An isoleucine on one helix of this target sits between a strip of leucines and a run of acidic residues, so a binder meets greasy and negatively charged surface side by side. The target is an acyl carrier protein from Paraburkholderia caballeronis, also annotated as NADH dehydrogenase (ubiquinone) 1 alpha/beta subcomplex 1. The binder is a 118-residue nanobody. Every structure and outcome here is predicted by a model, and none is measured.

Target sequence: MDAQSQPAPPLPQTVFDIVAMVLRCDAASLSSTTHLFNDLHVDSLNALEILIELEDAFAIEIGTDDAKKMQTLADVVALVTRMRAQPAQ

Starting nanobody: QVQLQESGGGLVQPGGSLRLSCIASGRISSINIMGWFRQVPGKERTFVSGIRASGDRTYYVNSVKGRFTISRDRAKNTVYLQMNSLKPEDTAVYYCAAYDSDTNEQYWGQGTQVTVSS

This is the structural model for those sequences.
């Protein structure tokens, strides 16, 4: 049985902090199942604000087609994870 | 604290062109993005296009890609939306919007009517 000592990167907390900053809510109240529109009532300008803050924080580009698929915070984390795994163009 | 003034709306035939302008004034140094939204009576405002204050990053809803071009003139604090190949479905009130990332404040213009009709 080999020792494994390296934890996964803490990317989800950074996403939650960004969303909380834009929406002026407590990041500790957020979870992976929190829904951007049904639970947090994000409108189209707030959605754009979250998108550009994520782009800046992670040095990625998020297309508007991908942004439409972000429903829960888990969706946002998955999108950012996927975008960071690809070289920026 | 930030004022947005739109102009350039009007009546045009299908296939025609219009250019919208939005002049920003006031405390604009922390405005991080400006853009355009549109609203048809009885429906919510929807995103059309946006442009970063810091560079050439632009955003478009798919229904306008290839037909609309957003641009800015930094010296005039003005954002433009060039609308080509206009369709009746583009008929709406177009609103300029701005987001201040330091204060998390949203600013909106009063809107300009675009009507595409034969």
């Amino acid at each position: 049985m080999d020792a494994q000592s390296q934890p996964a990167p803490p990317l989800p907390q950074t996403v939650f902090d960004i969303v909380a900053m834009v929406l002026r809510c407590d990041a500790a109240s957020l979870s992976s199942t929190t829904h951007l529109f049904n639970d947090l009532h994000v409108d189209s300008l707030n959605a754009l604000e979250i998108l550009i803050e994520l782009e800046d924080a992670f040095a990625i580009e998020i297309g508007t087609d991908d942004a439409k698929k972000m429903q829960t915070l888990a969706d946002v984390v998955a999108l950012v994870t996927r975008m960071r795994a690809q070289p920026a163009q | 604290q930030v004022q947005l003034q739109e102009s350039g709306g009007g009546l045009v035939q299908p296939g025609g062109s219009l250019r919208l302008s939005c002049i920003a004034s006031g405390r604009i140094s922390s405005i991080n993005i400006m853009g355009w939204f549109r609203q048809v009576p009885g429906k919510e405002r929807t995103f059309v296009s946006g442009i970063r204050a810091s560079g050439d990053r632009t955003y478009y809803v798919n229904s306008v890609k290839g037909r609309f071009t957003i641009s800015r003139d930094r010296a005039k604090n003005t954002v433009y939306l060039q609308m080509n190949s206009l369709k009746p479905e583009d008929t709406a009130v177009y609103y300029c919007a701005a987001y201040d990332s330091d204060t998390n404040e949203q600013y909106w213009g009063q809107g300009t009517q675009v009507t595409v009709s034969s």

Positions run sequentially along each chain, with no antibody numbering scheme. Every swap is in the binder, and each trial is built on and compared with the best design so far, called the reference.

At the start, binder N32, I33 and Y99 surround that isoleucine, target I52. In CDR2, R52 forms salt bridges with target E55 and D56, while R57 and Y59 also engage E55. Framework residues F37, F47 and W108 cover target L45 and L48, and CDR3 reaches target R24.

## Trial 1

Is binding damaged by R to V at position 52, R to K at 57, Y to H at 99 and N to D at 104?

Result: It is; predicted binding suffers greatly. The variant has no reliable placement on the target. Valine cannot make R52's salt bridges to target E55 and D56, a plausible cause, though any of the four swaps could contribute.

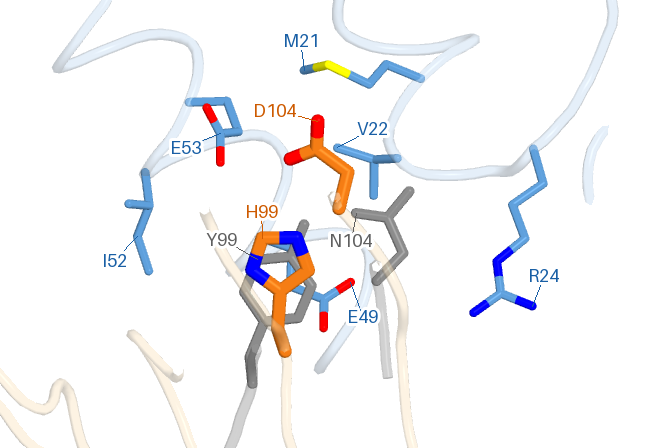
Y to H at 99 and N to D at 104 near target R24, E49 and I52, with old side chains gray, new ones orange and target residues blue. Dashes in these pictures mark polar contacts in a single prediction; a bond that most other predictions lack is treated as absent in the text.

## Trial 2

Is binding lower or higher after Y to I at position 59, S to N at 101, T to Q at 103 and N to L at 104?

Result: Lower, the model predicts. I59 rests against target leucines but lacks tyrosine's hydrogen bond to E55, and positions 103 and 104 lose their backbone bonds to target R24. The binder shifts, its R52 trading target E55 for E53. The new contacts apparently fail to compensate.

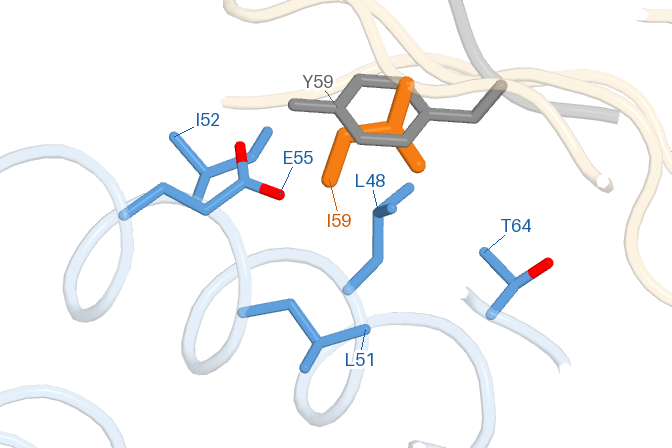
Y to I at 59 beside target L48, L51, I52, E55 and T64.

## Trial 3

Do R to Y at position 52 and Y to F at 99 affect binding?

Result: They seem to: predicted binding weakens sharply, and the model cannot settle on a complex. Phenylalanine keeps the ring that lies against target E49 and I52, so the lost charge at 52 is the likelier culprit.

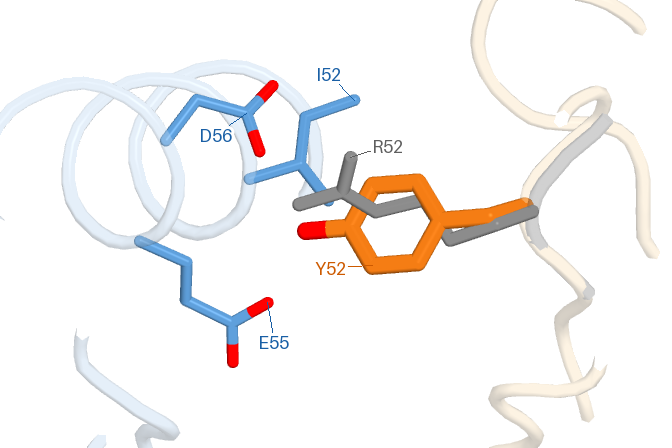
R to Y at 52, laid onto the reference pose, with target I52, E55 and D56.

## Trial 4

Any binding benefit from N to Y at position 32 and R to Y at 52?

Result: None. The pair is a large predicted liability, again without a dependable pose. Both original residues touch target I52, and bulky rings may crowd it. The swap shared with trial 3 adds to the suspicion that R52 matters.

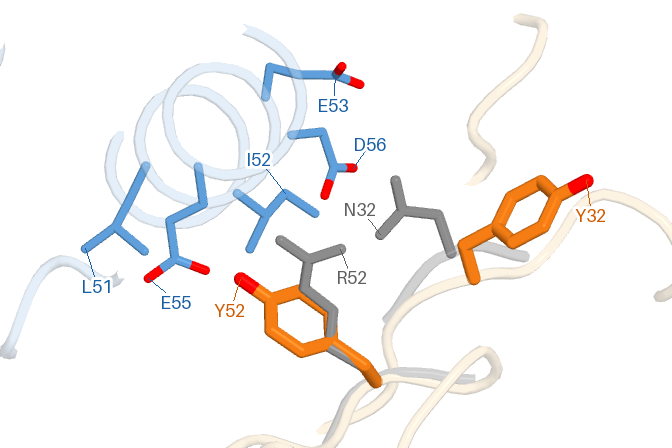
The tyrosine swaps at 32 and 52, laid onto the reference pose, near target I52, E55 and D56.

## Trial 5

Do R to P at position 57 and S to G at 101 damage binding?

Result: They do; computed binding suffers badly, and the placement is uncertain. S101 only grazes the target, whereas R57 pairs with target E55 and hydrogen-bonds to the I62 backbone. Proline can do neither and may also distort CDR2.

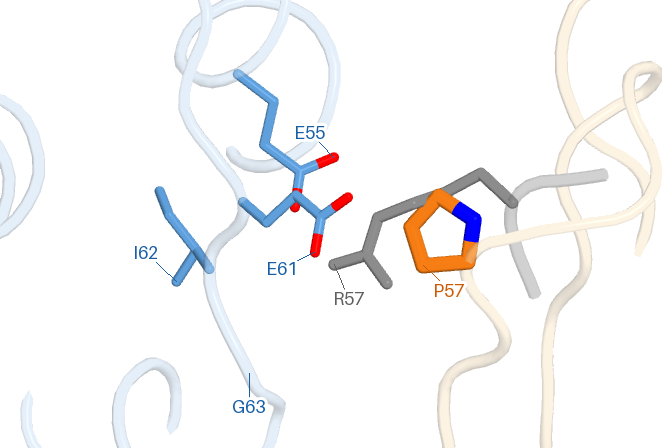
R to P at 57 beside target E55, E61 and I62.

## Trial 6

Does binding fall or rise after R to E at position 52 and S to A at 101?

Result: It is predicted to fall steeply, with no convincing complex. The alanine is a small change at the rim. The glutamate puts negative charge where arginine faces target E55 and D56, so repulsion is the natural inference.

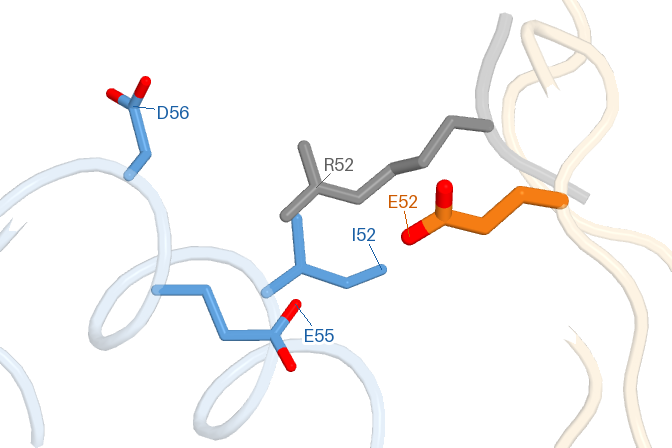
R to E at 52 with target I52, E55 and D56.

## Trial 7

Is binding affected by R to Q at position 57, Y to Q at 59, Y to F at 99 and N to Q at 104?

Result: It seems so: modelled binding is much weaker, and no trustworthy pose emerges. Replacing R57 and Y59 removes a charge and a ring that both engage target E55, which may outweigh the milder CDR3 swaps.

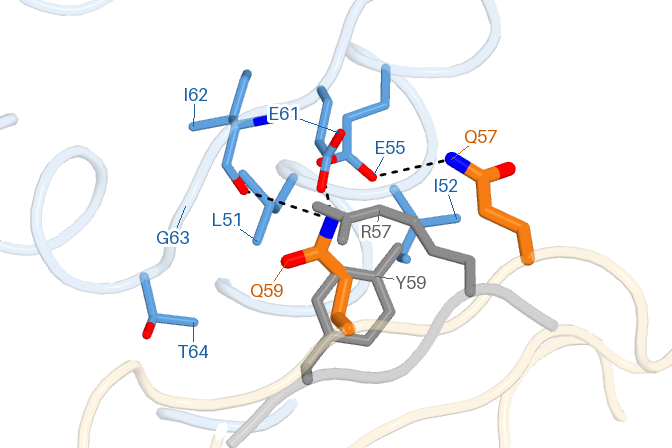
The glutamine swaps at 57 and 59 near target L51, E55, E61 and I62.

## Trial 8

Is there any benefit from I to V at position 33, Y to K at 99, D to S at 102 and E to F at 105?

Result: Yes, a predicted benefit, and this variant becomes the reference. K99 still lies against target E49 and I52 and adds a salt bridge to E53. Position 105 gives up its salt bridge to target R24, but the new ring nestles among L45, L48, E49 and I52, with a backbone hydrogen bond to E49. V33 keeps target I52 and lets go of L48.

Shedding two acids, adding a positive charge and covering the leucines all plausibly suit this surface, though no swap is tested alone.

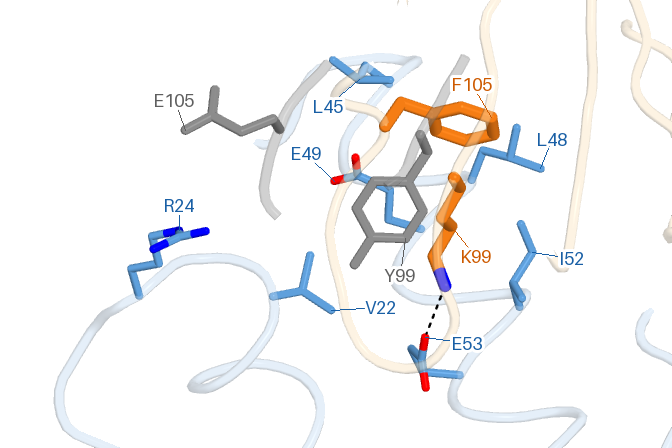
Y to K at 99 and E to F at 105 among target R24, L45, L48, E49, I52 and E53.

## Trial 9

Is binding harmed by A to L at position 53, K to L at 99, S to G at 102 and T to G at 103?

Result: It is; predicted binding drops a long way. L99 preserves the packing on target E49 and I52 but loses the salt bridge to E53. Binder L53 finds no steady partner, and two adjacent glycines may loosen CDR3.

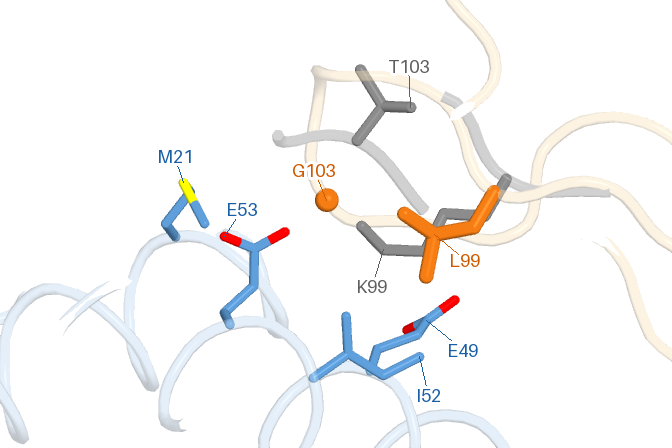
K to L at 99 and T to G at 103 with target M21, E49, I52 and E53.

## Trial 10

Is binding lower or higher after V to I at position 33, Y to R at 59, K to N at 99 and S to W at 102?

Result: Far lower in the prediction, with the binder's position unresolved. K99's charge and Y59's ring disappear together, and tryptophan adds bulk where serine just brushes the target. Their separate effects are unknown.

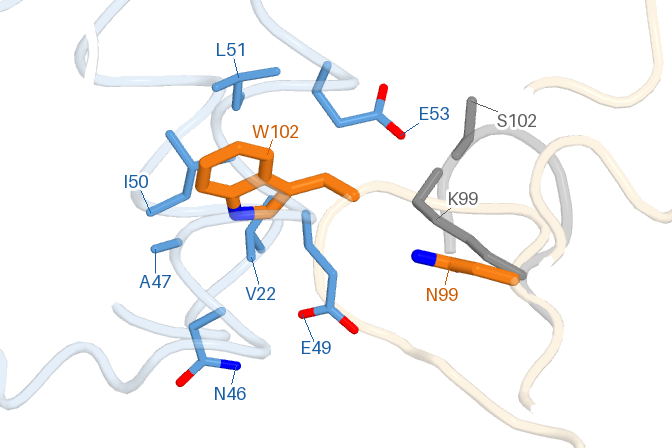
K to N at 99 and S to W at 102, laid onto the reference pose, near target V22, E49 and E53.

## Trial 11

Do M to V at position 34 and T to S at 103 change how well the binder binds?

Result: They seem to: predicted binding improves, and both swaps carry forward. Position 34 has no steady target contact before or after, and S103 merely adds a light touch on target M21 to one on E53. These contacts do not explain the gain.

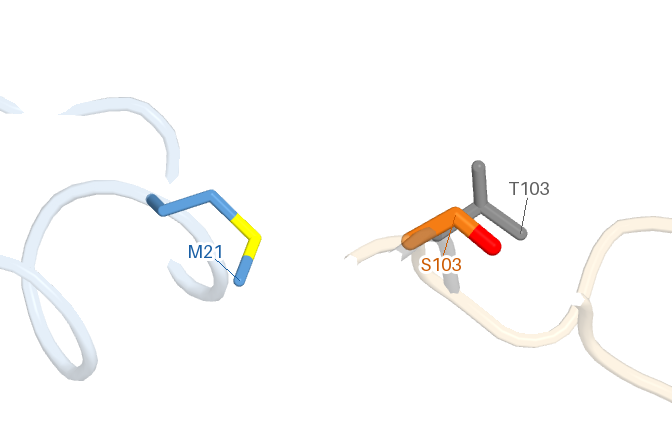
T to S at 103 near target M21.

## Trial 12

Any benefit from V to I at position 33, A to L at 53, S to G at 103 and Q to E at 106?

Result: None. The model rates them a major liability. I33 touches target I52 just as valine does, and the other three make no lasting contact. Binder S102 loses the backbone hydrogen bond to target E53 that it has in the reference, perhaps because the neighboring glycine relaxes the loop.

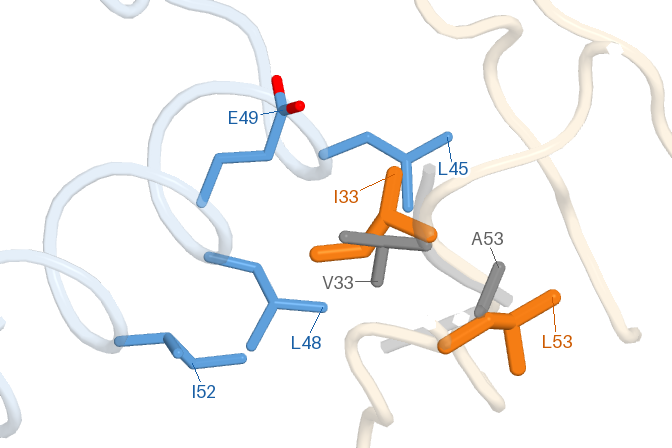
V to I at 33 and A to L at 53, with the old binder laid onto the new pose, near target L48 and I52.

## Trial 13

Do S to Q at position 101 and S to H at 102 damage binding?

Result: They don't; predicted binding is stable, and the reference stays. Q101 skims target E53 and D56 as serine does. H102 keeps the backbone bond to E53 and adds another hydrogen bond to it, with no evident gain.

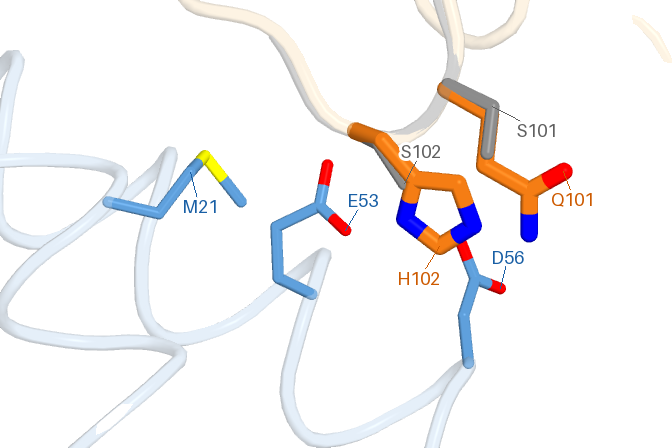
S to Q at 101 and S to H at 102 with target M21, E53 and D56.

## Trial 14

Is binding lower or higher after D to L at position 100 and Q to N at 106?

Result: Higher, as computed, making this the new reference. L100 only grazes target E53, as aspartate does, and N106 lightly touches target R24. Binder K99, however, packs more fully against target E49, I52 and E53. Removing an acid next to that lysine and near E53 may help it settle.

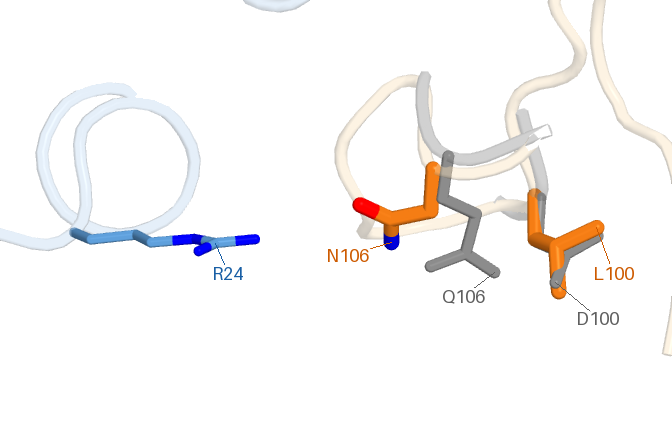
D to L at 100 and Q to N at 106, with target R24.

## Trial 15

Is binding altered by Y to K at position 59, L to F at 100, S to D at 102 and F to M at 105?

Result: Apparently: predicted binding weakens greatly, and the binder docks differently. K59 gains a salt bridge to target E55, but M105 leaves the patch that phenylalanine fills, and D102 loses the backbone bond to target E53. One new charge pair seems a poor trade for that CDR3 grip.

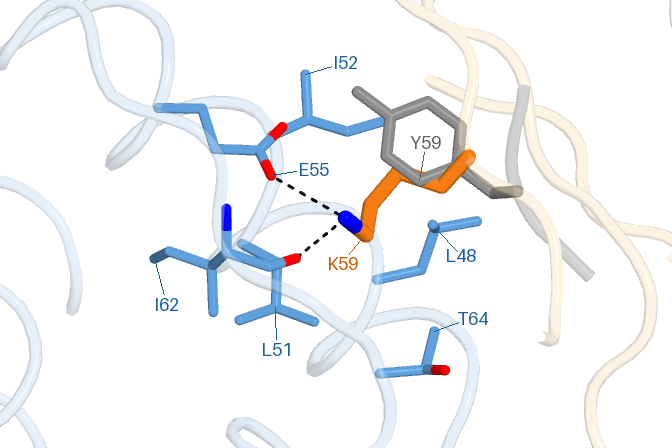
Y to K at 59 among target L48, L51, I52, E55 and I62.

## Trial 16

Any benefit from Y to N at position 59, K to R at 99, S to I at 102 and F to Y at 105?

Result: None. Predicted binding is far poorer, with no credible pose. The swaps at 99 and 105 look conservative, yet a broader charged group or an added hydroxyl may fit badly around target I52. Losing Y59's ring could equally be responsible.

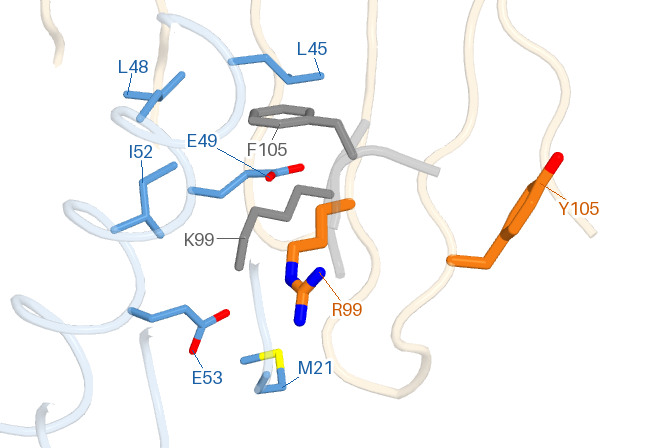
K to R at 99 and F to Y at 105, laid onto the reference pose, near target L45, L48, E49, I52 and E53.

## Trial 17

Do Y to Q at position 59 and N to G at 104 harm binding?

Result: They do; modelled binding suffers heavily. The pose shifts, and Q59 meets target S44 and L48 while losing L51 and E55. Glycine forfeits N104's hydrogen bonds to target R24, E49 and the V22 backbone. Two separate anchors seem to give way together.

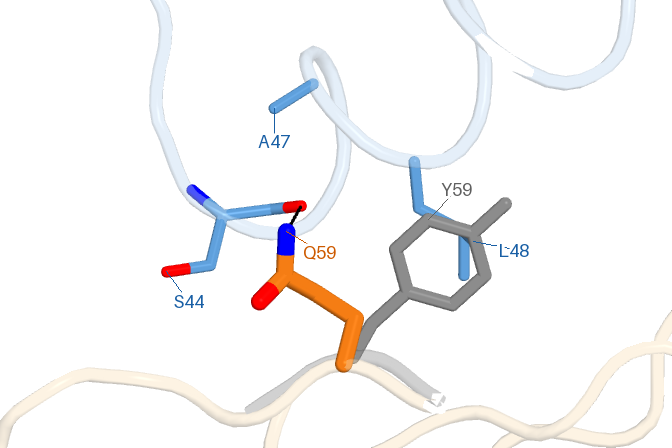
Y to Q at 59, with the old binder laid onto the new pose, beside target S44, A47 and L48.

## Trial 18

Does binding go down or up after R to K at position 52, Y to F at 59, S to N at 103 and N to D at 104?

Result: Down, by a large predicted margin. K52 keeps the salt bridge to target D56 but loses E55 and the I52 backbone. F59 keeps the target leucines but also loses E55. N103 drops a backbone bond to target E53, and D104 pairs with target R24 while sitting near like-charged E49. Similar side chains appear unable to reproduce the polar network.

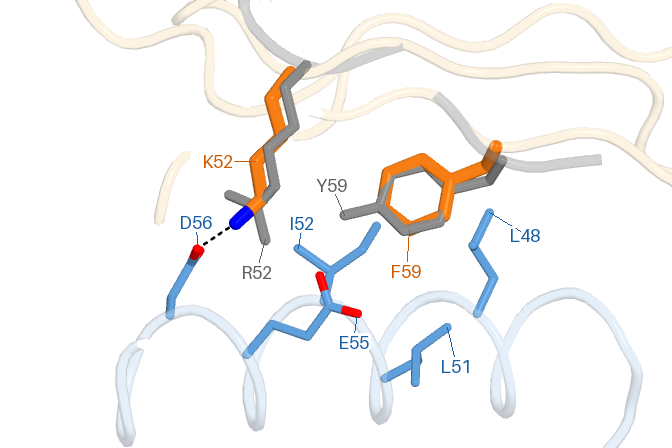
R to K at 52 and Y to F at 59 with target L48, L51, I52, E55 and D56.

## Trial 19

Do S to L at position 102 and F to M at 105 affect binding?

Result: They seem to: predicted binding weakens. L102 adds packing on target M21, but M105 holds only target L45 and E49, losing L48 and I52. Binder S103 also loses its backbone bond to target E53. A flexible chain probably covers this patch less well than a ring.

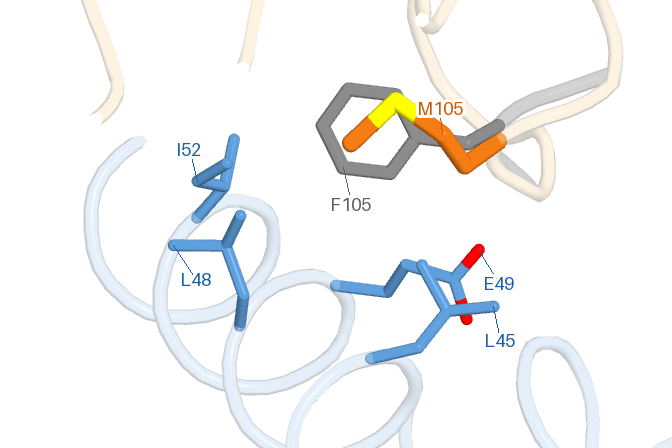
F to M at 105 with target L45, L48, E49 and I52.

## What this target wants

The best design is the reference from trial 14, which also carries the swaps of trials 8 and 11. It has a confidently modelled interface and is predicted to bind far better than the start.

Final nanobody: QVQLQESGGGLVQPGGSLRLSCIASGRISSINVVGWFRQVPGKERTFVSGIRASGDRTYYVNSVKGRFTISRDRAKNTVYLQMNSLKPEDTAVYYCAAKLSSSNFNYWGQGTQVTVSS

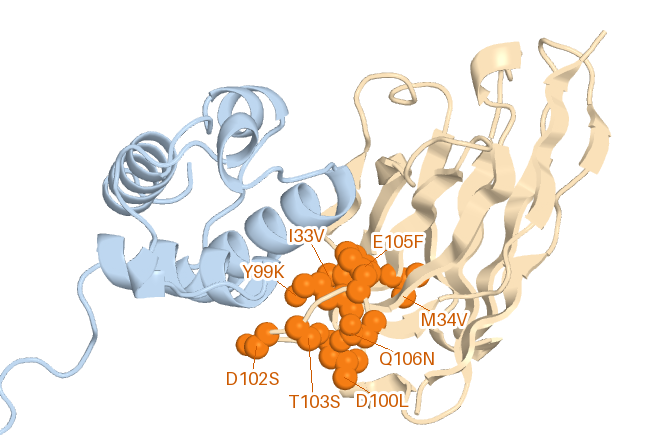
The final complex, with the target pale blue, the binder pale orange and side chains that differ from the start as orange spheres.

The predictions favor long, positively charged side chains facing the target's acids: binder R52 at E55 and D56, R57 at E55, and K99 at E53. They favor aromatic cover for the target's greasy strip, with binder F105 across L45, L48 and I52, supported by framework F37, F47 and W108. Binder Y59 serves both surfaces, its ring on target L48 and L51 and its hydroxyl at E55.

In CDR3, the favored arrangement has N104 bridging target V22, R24 and E49, and serines at 102 and 103 offering backbone bonds to target E53. Positions 101 and 102 tolerate some larger polar residues.

The predictions argue against extra acids near the target's acidic face, glycines at binder positions 101 to 104, and replacing F105. Every variant that changes binder R52, R57 or Y59 also fares worse. Because swaps always come in groups, these preferences are inferences from recurring patterns.